Recognizing the helices and loops of EthD with an antibody Fv

The site considered here on EthD, a bacterial ethyl tert-butyl ether degradation protein, poses a problem of mixed chemistry. Its helices expose methionine, proline and alanine close to charged aspartates, and the adjoining loops present threonines and polar backbone groups. A binder has to cover the nonpolar surface while leaving each polar group either a partner or access to water.

The target sequence is: MIRLSVLYPRTEGATFDHDYYRDSHIPMVSGMWGVSEVEIDRGLDGPYVAVAHFRFASIEAMKAAMSRGDGRAIGADVANYTTITPVMQTSEVTG

The starting antibody Fv is: VH: QVQLVQSGAEVKKPGASVKVSCKASGYTSIYSVAHWVRQAPGQGLEWMGRIAGLTGAAKYAPRLQDRVTMTRDTSTSTVYMELSSLRSEDTAVYYCARLFLISGEDPYLKMYWGQGTTVTVSS VL: DVVMTQSPLSLPVTLGQPASISCKSSQSLQSSNGNAMLNWFQQRPGQSPRRLIYKVSNRDSGVPDRFSGSGSGTDFTLKISRVEAEDVGVYYCMQKVEGLITFGQGTRLEIK

Folding the sequences together gives this model.
């Protein structure tokens, strides 16, 4: 099981539209990738204001899903909800 | 060619409701986001709220949230704004503005405006 | 609520001369990355608004290079290097913070 994490660093003065992210951006990405398993977090404490987690059966499944999407369009949509540049991490789920 | 066409002018009495439509032609993406903006005679622009085309989830300006409802019909690429309990100060031109993600185009995120719908509230 | 204040509200300009419009926000819009959700719109007489500038300084598709945006924090400026007859209209700044949008009052640009 592979987890892709999209993390938005907490930055003084930065804005993040959590409603747009949940209601527009993530549904768009999920639709493009053909995935339904996503967890969307509002940061309460710590280094990130928001996080999204996608799960995939394998690295190959993740790459296939992402190739179905339009990465430039996904990137362009970021301007609709935040000024923060996201950080990405791919992890193997071990527990 | 994307075009936004809004429903026609409305004359209403105080206390009534109005429902304005905004239909996209030439492009049918379900990923669009629609905003509604109004402009009273001789006044500036006032944002009313937005609706996500894909999910139907809406966010409203706090001053209007108890009177405005936004909906959409994905099969016709149409969004709607309904304003209830109309008052004379609701007399305005109502605009829809839609952001479309146009894959393979530059820029990928384009904003289009409807022609406006005049709503007149008078006794 | 973030309040956006434009100046001047009325701007008569001689054809071919520069014009400058100021927009001030009641709170800082700048992030640590220098990006702000500050846009500029133009409304020509009898027409719907159109976006000119997004994220402070990026020109939208089809916008002439005589239009430029700048600023940070609470202070933002739209400049027109050489005003043309087609530039007559009302100009609005707009901000988005936490998904809520507010516009400035507008600046009416006229040729004198």
């Amino acid at each position: 099981m592979i987890r892709l994490s999209v993390l938005y660093p907490r930055t003084e003065g930065a804005t993040f539209d959590h409603d747009y992210y949940r209601d527009s951006h993530i549904p768009m990405v999920s639709g493009m990738w053909g995935v339904s398993e996503v967890e969307i977090d509002r940061g309460l404490d710590g280094p990130y204001v928001a996080v999204a987690h996608f799960r995939f059966a394998s690295i190959e499944a993740m790459k296939a899903a992402m190739s179905r999407g339009d990465g430039r369009a996904i990137g362009a949509d970021v301007a609709n909800y935040t000024t923060i540049t996201p950080v990405m991490q791919t992890s193997e789920v071990t527990g | 060619q994307v075009q936004l066409v809004q429903s026609g002018a409305e004359v209403k009495k105080p206390g009534a409701s109005v429902k304005v439509s905004c239909k996209a032609s030439g492009y049918t993406s379900i990923y669009s986001v629609a905003h509604w903006v109004r402009q009273a005679p001789g006044q500036g622009l006032e944002w009313m709220g937005r609706i996500a085309g894909l999910t139907g989830a809406a966010k409203y300006a706090p001053r209007l949230q108890d009177r405005v409802t936004m909906t959409r019909d994905t099969s016709t690429s149409t969004v709607y704004m309904e304003l209830s309990s109309l008052r004379s100060e609701d007399t305005a031109v109502y605009y829809c503005a839609r952001l479309f993600l146009i894959s393979g185009e530059d820029p990928y995120l384009k904003m289009y405006w409807g022609q406006g719908t005049t709503v007149t509230v008078s006794s | 609520d973030v309040v956006m204040t434009q100046s001047p509200l009325s701007l008569p300009v001689t054809l071919g001369q520069p014009a400058s419009i100021s927009c001030k926000s009641s709170q800082s819009l700048q992030s640590s990355n220098g990006n702000a959700m500050l846009n500029w719109f133009q409304q020509r007489p009898g027409q719907s608004p159109r976006r000119l500038i997004y994220k402070v300084s990026n020109r939208d598709s089809g916008v002439p290079d005589r239009f430029s945006g700048s600023g940070s924090g609470t202070d933002f400026t739209l400049k027109i290097s050489r005003v043309e007859a087609e530039d007559v209209g009302v100009y609005y700044c707009m901000q988005k913070v936490e998904g809520l949008i507010t516009f400035g009052q507008g600046t009416r640009l006229e040729i004198k």

Numbering runs sequentially along each chain rather than by an antibody scheme. Binder residues are marked heavy or light, and all others belong to the target. The structures and outcomes below all come from computation, and none has been measured. Each trial alters the best design so far, called the incumbent, and is compared with it.

1. Heavy L101W enlarges a CDR-H3 leucine that rests against target M28. The variant ranks about level with the starting design, which remains the incumbent. The tryptophan keeps M28 and also reaches A73, but the added nonpolar contact brings no evident advantage.

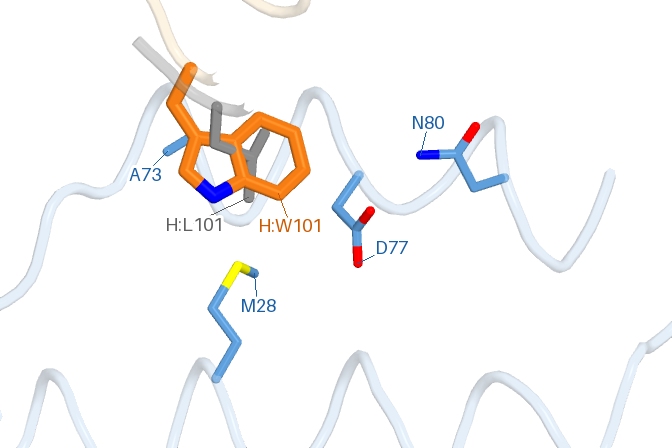
Heavy L101W is shown near target M28 and A73, with the old side chain gray, the new one orange and target residues blue. These views use one predicted model apiece and draw its polar contacts as dashes; the discussion ignores those that don't recur across predictions.

2. Heavy Y108R is combined with light M37Q/E98R. The tyrosine lies against target R72 and A73, the methionine covers A79, N80 and T83, and the glutamate grazes T15, F16 and D17. Predicted binding is far weaker. No reliable bound arrangement emerges, so the new contacts are unknown. An arginine facing R72 or the loss of nonpolar packing could be costly, but these effects cannot be separated.

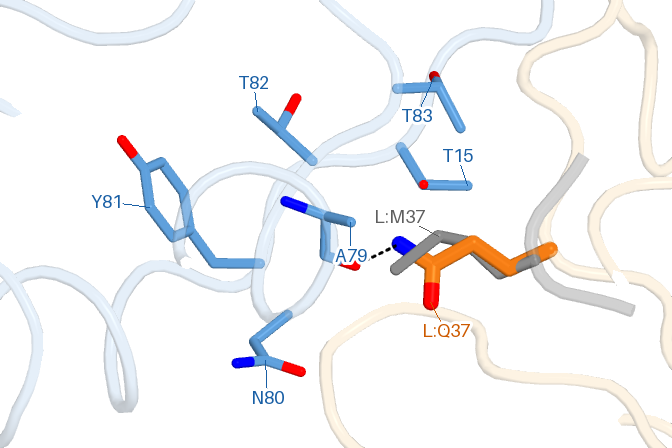
Light M37Q is shown with target T15 and the stretch from A79 to T83.

3. Heavy A52N/A57N and light V97L enlarge three small side chains. In CDR-H2, heavy A52 brushes target D23 and S24 and heavy A57 sits against D23, while light V97 has no persistent partner. The variant ranks far lower and cannot be placed on the target with confidence. The asparagines may crowd the helix at D23, although no dependable structure supports that inference.

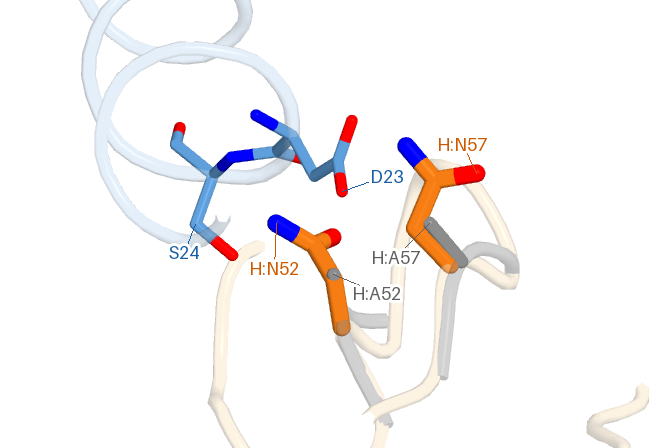
Heavy A52N/A57N is shown beside target D23 and S24, with the variant superimposed on the earlier design's pose.

4. Heavy E105D and light Q30S/S31A trim three side chains. The glutamate makes no lasting contact, while in CDR-L1 the glutamine skims target G13 and the serine rests on A14. This design ranks higher and becomes the incumbent, carrying all three substitutions forward. The new residues have essentially the same contacts as the old, which leaves the gain unexplained. Smaller side chains may let CDR-L1 settle more easily against the target loop, but no single substitution can be credited.

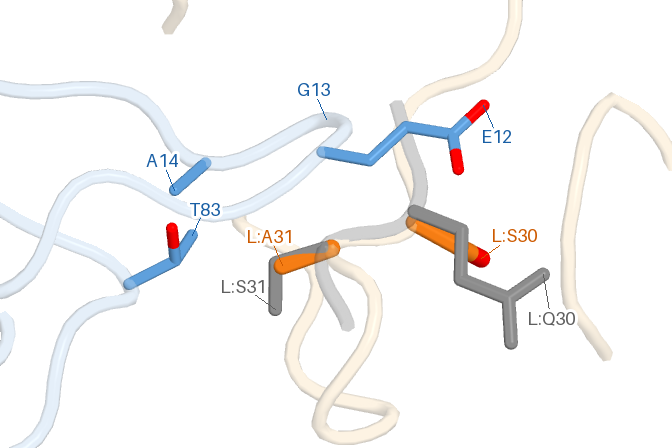
Light Q30S/S31A is shown with target E12, G13, A14 and T83.

5. Light A31Y/S32G/E98D alters the alanine on target A14, a serine whose backbone hydrogen-bonds to that of E12, and the glutamate at the fringe of T15 to D17. Predicted binding weakens. The tyrosine lies on E12 and G13, the glycine has no stable contact, and the aspartate stays peripheral. The backbone of heavy D105 gains a hydrogen bond to R72, but light N35 loses one to the T83 backbone. A bulky ring beside a flexible glycine plausibly unsettles CDR-L1.

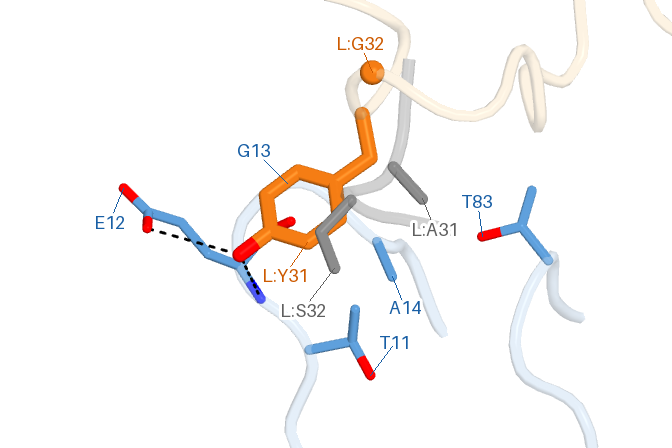
Light A31Y/S32G is shown with target T11 to A14 and T83.

6. Light M37L puts a branched side chain in place of a methionine that spans target A79 to T83. The ranking is essentially unchanged, and the incumbent keeps methionine. Leucine holds A79, T82 and T83 but gives up N80 and Y81, suggesting that this position accepts more than one nonpolar shape.

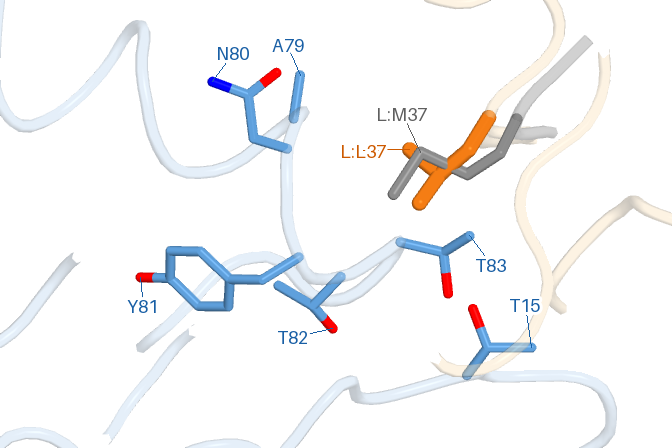
Light M37L is shown among target T15 and A79 to T83.

7. Light N35L replaces an asparagine that lies against target T83 and hydrogen-bonds to its backbone. Predicted binding is about the same, so the substitution is not kept. Leucine preserves the packing without the hydrogen bond, and the backbone of heavy D105 gains a bond to R72. Either the asparagine's bond is worth little relative to bonding with water, or other changes offset its loss.

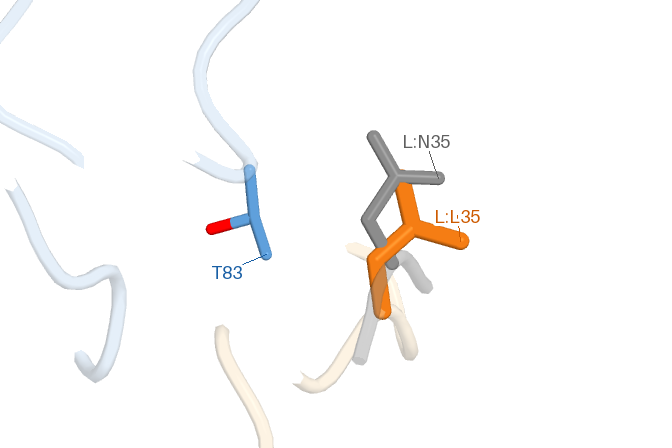
Light N35L is shown next to target T83.

8. Heavy L109W enlarges a CDR-H3 leucine that sits on target A76 and D77. Predicted binding is stronger, and the variant becomes the incumbent. Tryptophan retains both partners and extends to M28. Nearby, heavy P107 meets A73 and the backbone of heavy D105 bonds to R72, although light M37 loses A79 and T82. The broad indole ring probably helps by bridging two helical stretches of the target, and it may also steady its own loop.

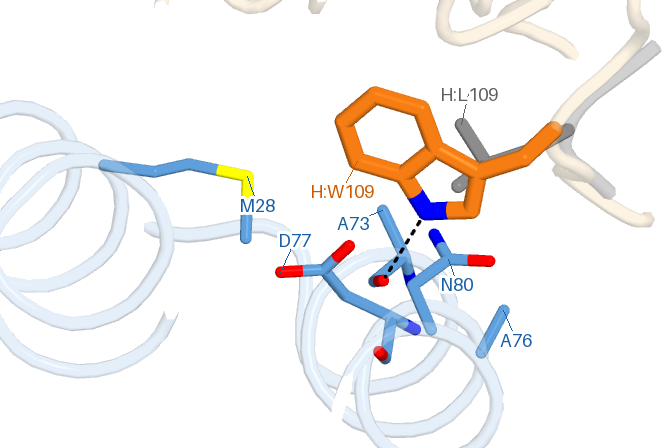
Heavy L109W is shown with target M28, A73, A76, D77 and N80.

9. Light A31Y, this time alone, replaces the methyl group resting on target A14 with an aromatic side chain. The variant ranks lower. Tyrosine touches T11, A14 and T83 and hydrogen-bonds to the T83 backbone, so the contacts by themselves do not explain the decline. Together with trials 4 and 5, the result suggests that a small residue suits this position, perhaps because accommodating a ring strains the loop.

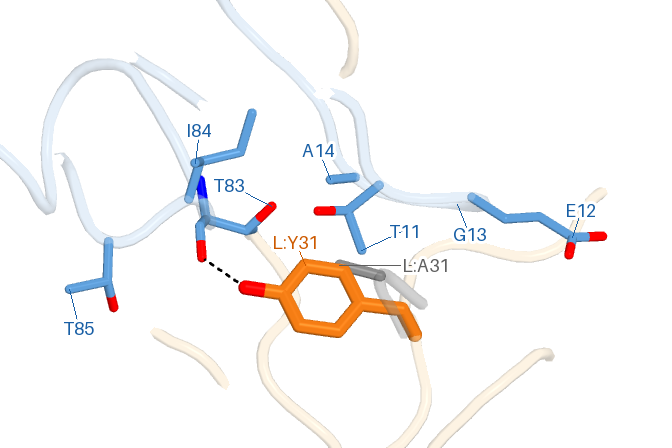
Light A31Y is shown with target T11 to A14 and T83 to T85.

10. Heavy T55V accompanies light E98F/G99R. The threonine hydrogen-bonds to the backbone of target D23 and leans on P27, while the glutamate skirts T15 to H18 and the glycine just reaches D17. The design falls far below the incumbent in rank, and its bound arrangement is too uncertain to read. Valine lacks the threonine's hydroxyl, and two large side chains may overfill the space around CDR-L3. Either could contribute.

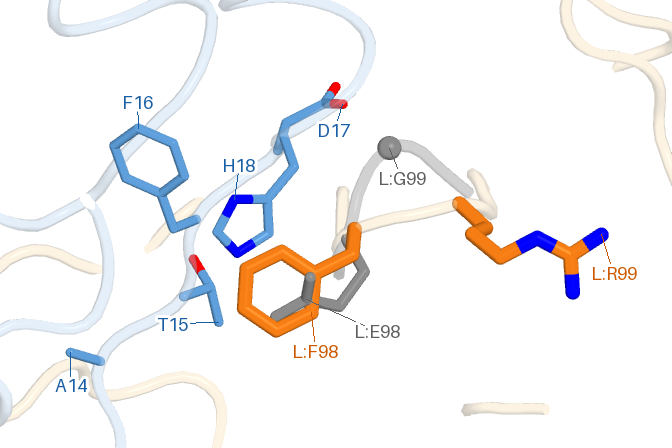
Light E98F/G99R is shown near target A14 to H18, with the variant overlaid on the earlier design's pose.

11. Heavy R50Y/P107M is paired with light G99F. The arginine forms a salt bridge with target D17 and lies against Y20, the proline contacts R72 and A73, and the glycine borders D17. Predicted binding is weaker. Tyrosine still meets Y20 and hydrogen-bonds to its backbone and to D17, methionine keeps the proline's partners, and phenylalanine only grazes D17 and D19. Some packing is added elsewhere, but the hydrogen bonds from heavy D105 to R72 and light K96 to N80 disappear. Neutral hydrogen bonds may be a poor exchange for the salt bridge, though the other substitutions cloud this reading.

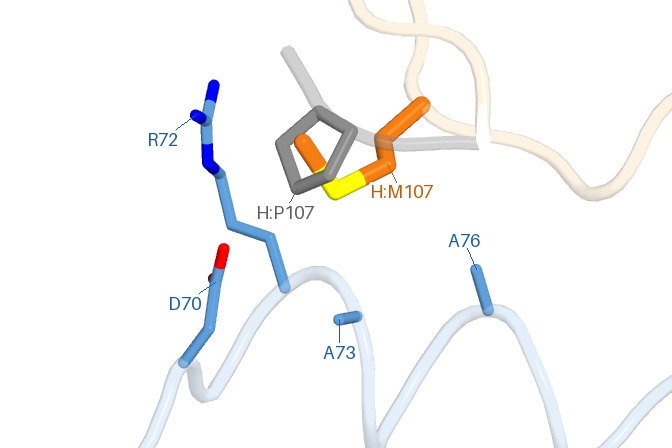
Heavy P107M is shown with target D70, R72, A73 and A76.

12. Heavy R50P changes only the arginine that pairs with target D17 and covers Y20. The result ranks below the incumbent. Proline makes no sustained contact, and new packing by heavy A52 on D23, heavy K59 on D19 and light M37 on T15 does not compensate. As in trial 11, losing the charge pair is a likely cost, although proline could also distort the binder's backbone.

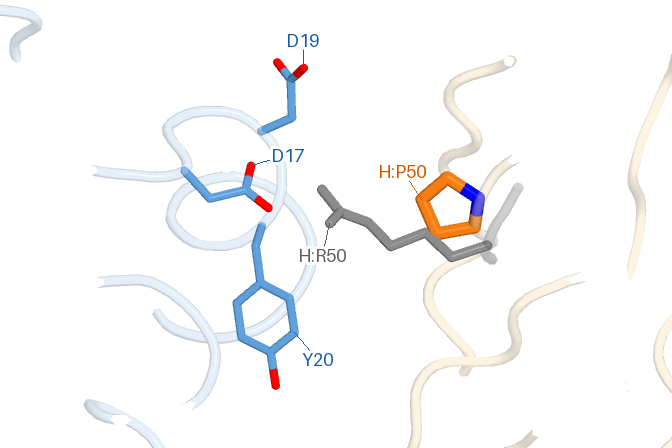
Heavy R50P is shown with target D17, D19 and Y20.

13. Light S30N modestly enlarges a serine in glancing contact with target E12 and G13. Predicted binding weakens. Asparagine remains marginal, near G13 and T83, so the local contacts offer little explanation. In CDR-H3, heavy Y108 gains R72, but heavy P107 leaves R72 and A73 and heavy D105 loses its backbone bond. A small shift of the whole Fv may be responsible.

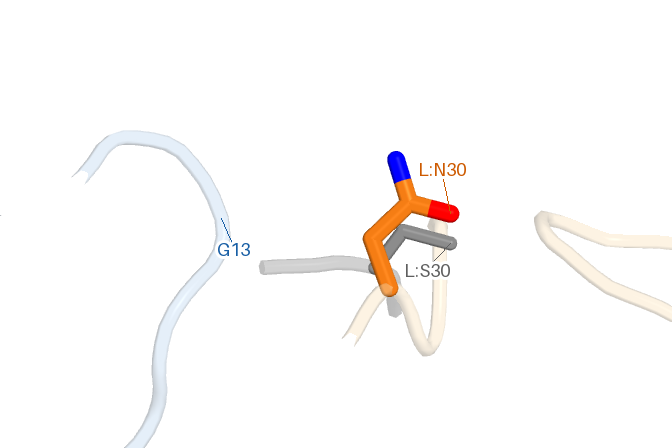
Light S30N is shown beside target G13.

14. Heavy L54P/A57H/K59D alters a leucine on target P27, an alanine on D23 and a lysine that forms a salt bridge with D19. The variant ranks lower. Proline contacts S24 and P27 and histidine hydrogen-bonds to D23, but the new aspartate puts a negative charge against D19. Although neighboring residues add packing on D23, heavy Y31 loses M32 and heavy R50 loses Y20. Repulsion in place of attraction is a plausible cause, but the trial does not isolate it.

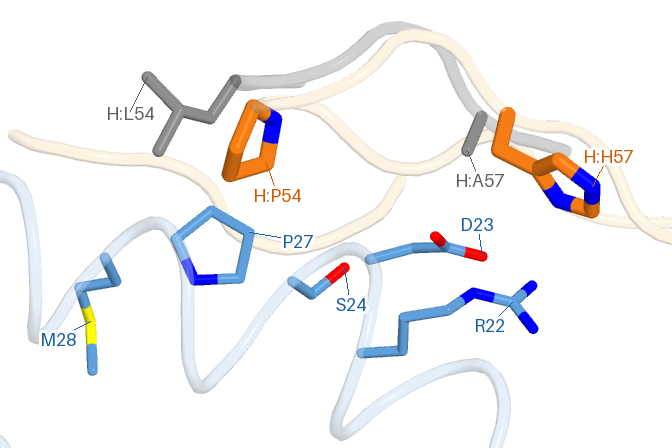
Heavy L54P/A57H is shown with target R22, D23, S24, P27 and M28.

15. Heavy Y31I/D106N comes with light M37Q. The CDR-H1 tyrosine covers target M28 and M32, the aspartate brushes R72, and the methionine lies on N80, Y81 and T83. Predicted binding is much weaker. Isoleucine finds no regular partner, asparagine stays at the edge of R72, and glutamine trades the methionine's packing for a hydrogen bond to the A79 backbone. Heavy L54 picks up M28 and heavy A52 picks up D23. Aromatic rings associate well with methionine, so losing the tyrosine may matter, but light M37Q also appears in trial 2 and may share responsibility.

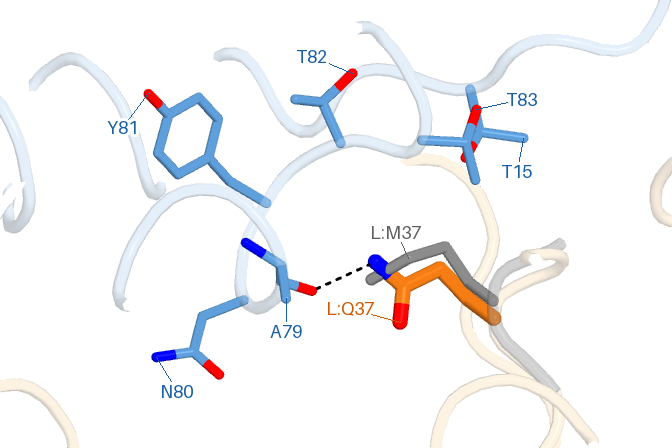
Light M37Q is shown against target T15 and A79 to T83.

16. Heavy L101W/D106P is joined by light K96R. The leucine now rests on target A73, the aspartate lightly touches R72, and the lysine hydrogen-bonds to the N80 backbone. This combination ranks lower. Tryptophan bonds to D70 and spreads over R72, A73 and A76, arginine keeps the N80 bond and adds packing, and proline has no stable partner. Light A31 gains T83, while heavy D105 loses its bond to R72 and heavy P107 loses A73. Heavy L101W was neutral in trial 1, so the cost may come from its companions or from sharing the loop with heavy W109.

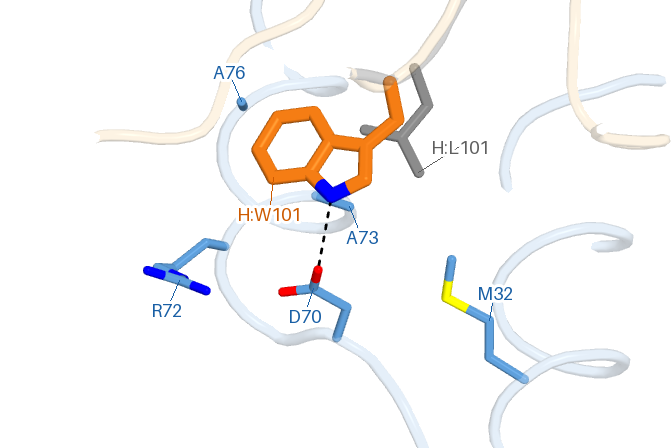
Heavy L101W is shown with target M32, D70, R72, A73 and A76.

17. Heavy R50S and light N35W/K55D replace the arginine on target D17 and Y20, the asparagine bonded to T83, and a lysine lying against A79. Predicted binding is far weaker. Serine has no lasting contact, tryptophan covers A79 and T83 without the hydrogen bond, and aspartate scarcely reaches A79. Heavy W109 loses M28, light M37 shifts from T83 to T82, and the backbone of light G99 gains a bond to D17. The missing salt bridge again probably contributes, and the light substitutions may deepen the loss.

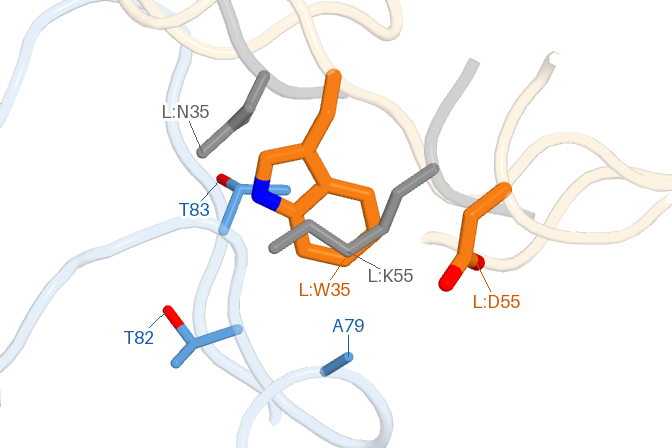
Light N35W/K55D is shown with target A79, T82 and T83.

The best design overall is the incumbent from trial 8, carrying heavy E105D/L109W and light Q30S/S31A. It ranks far higher than the start, and its interface is predicted with moderate confidence.

Its sequence is: VH: QVQLVQSGAEVKKPGASVKVSCKASGYTSIYSVAHWVRQAPGQGLEWMGRIAGLTGAAKYAPRLQDRVTMTRDTSTSTVYMELSSLRSEDTAVYYCARLFLISGDDPYWKMYWGQGTTVTVSS VL: DVVMTQSPLSLPVTLGQPASISCKSSQSLSASNGNAMLNWFQQRPGQSPRRLIYKVSNRDSGVPDRFSGSGSGTDFTLKISRVEAEDVGVYYCMQKVEGLITFGQGTRLEIK

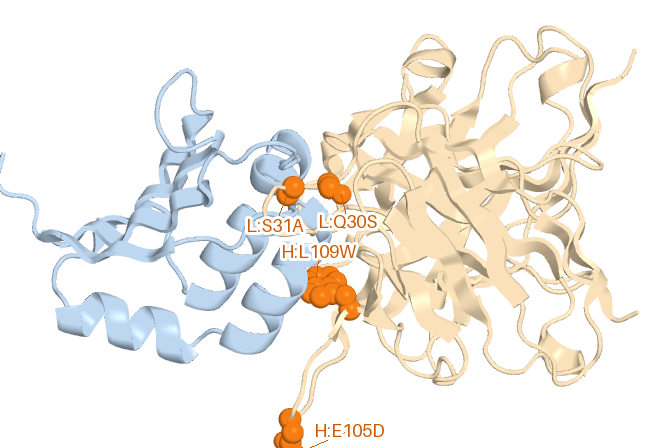
The whole final complex is shown with the target pale blue, the binder pale orange and the side chains that differ from the start as orange spheres.

The predictions favor a binder that covers the target's methionines with aromatic rings and meets its aspartates with positive charge. Heavy W109, spanning M28, A76 and D77, has the most direct support, along with heavy R50 at D17 and Y20, where every replacement tried ranks lower. Heavy Y31 on M28 and M32, heavy K59 opposite D19, and heavy T55 and its neighboring alanines along D23 also appear worth keeping, though that evidence comes from combined substitutions.

On the light chain, the predictions favor small residues at positions 30 and 31, beside target G13 and A14, and a nonpolar methionine or leucine at position 37. Light 35 tolerates leucine, and heavy 101 gains nothing evident from tryptophan. The features to avoid are added bulk against the target loop from T11 to D17, negative charge facing D19, and loss of the arginine at D17. Extra contacts alone do not ensure stronger predicted binding.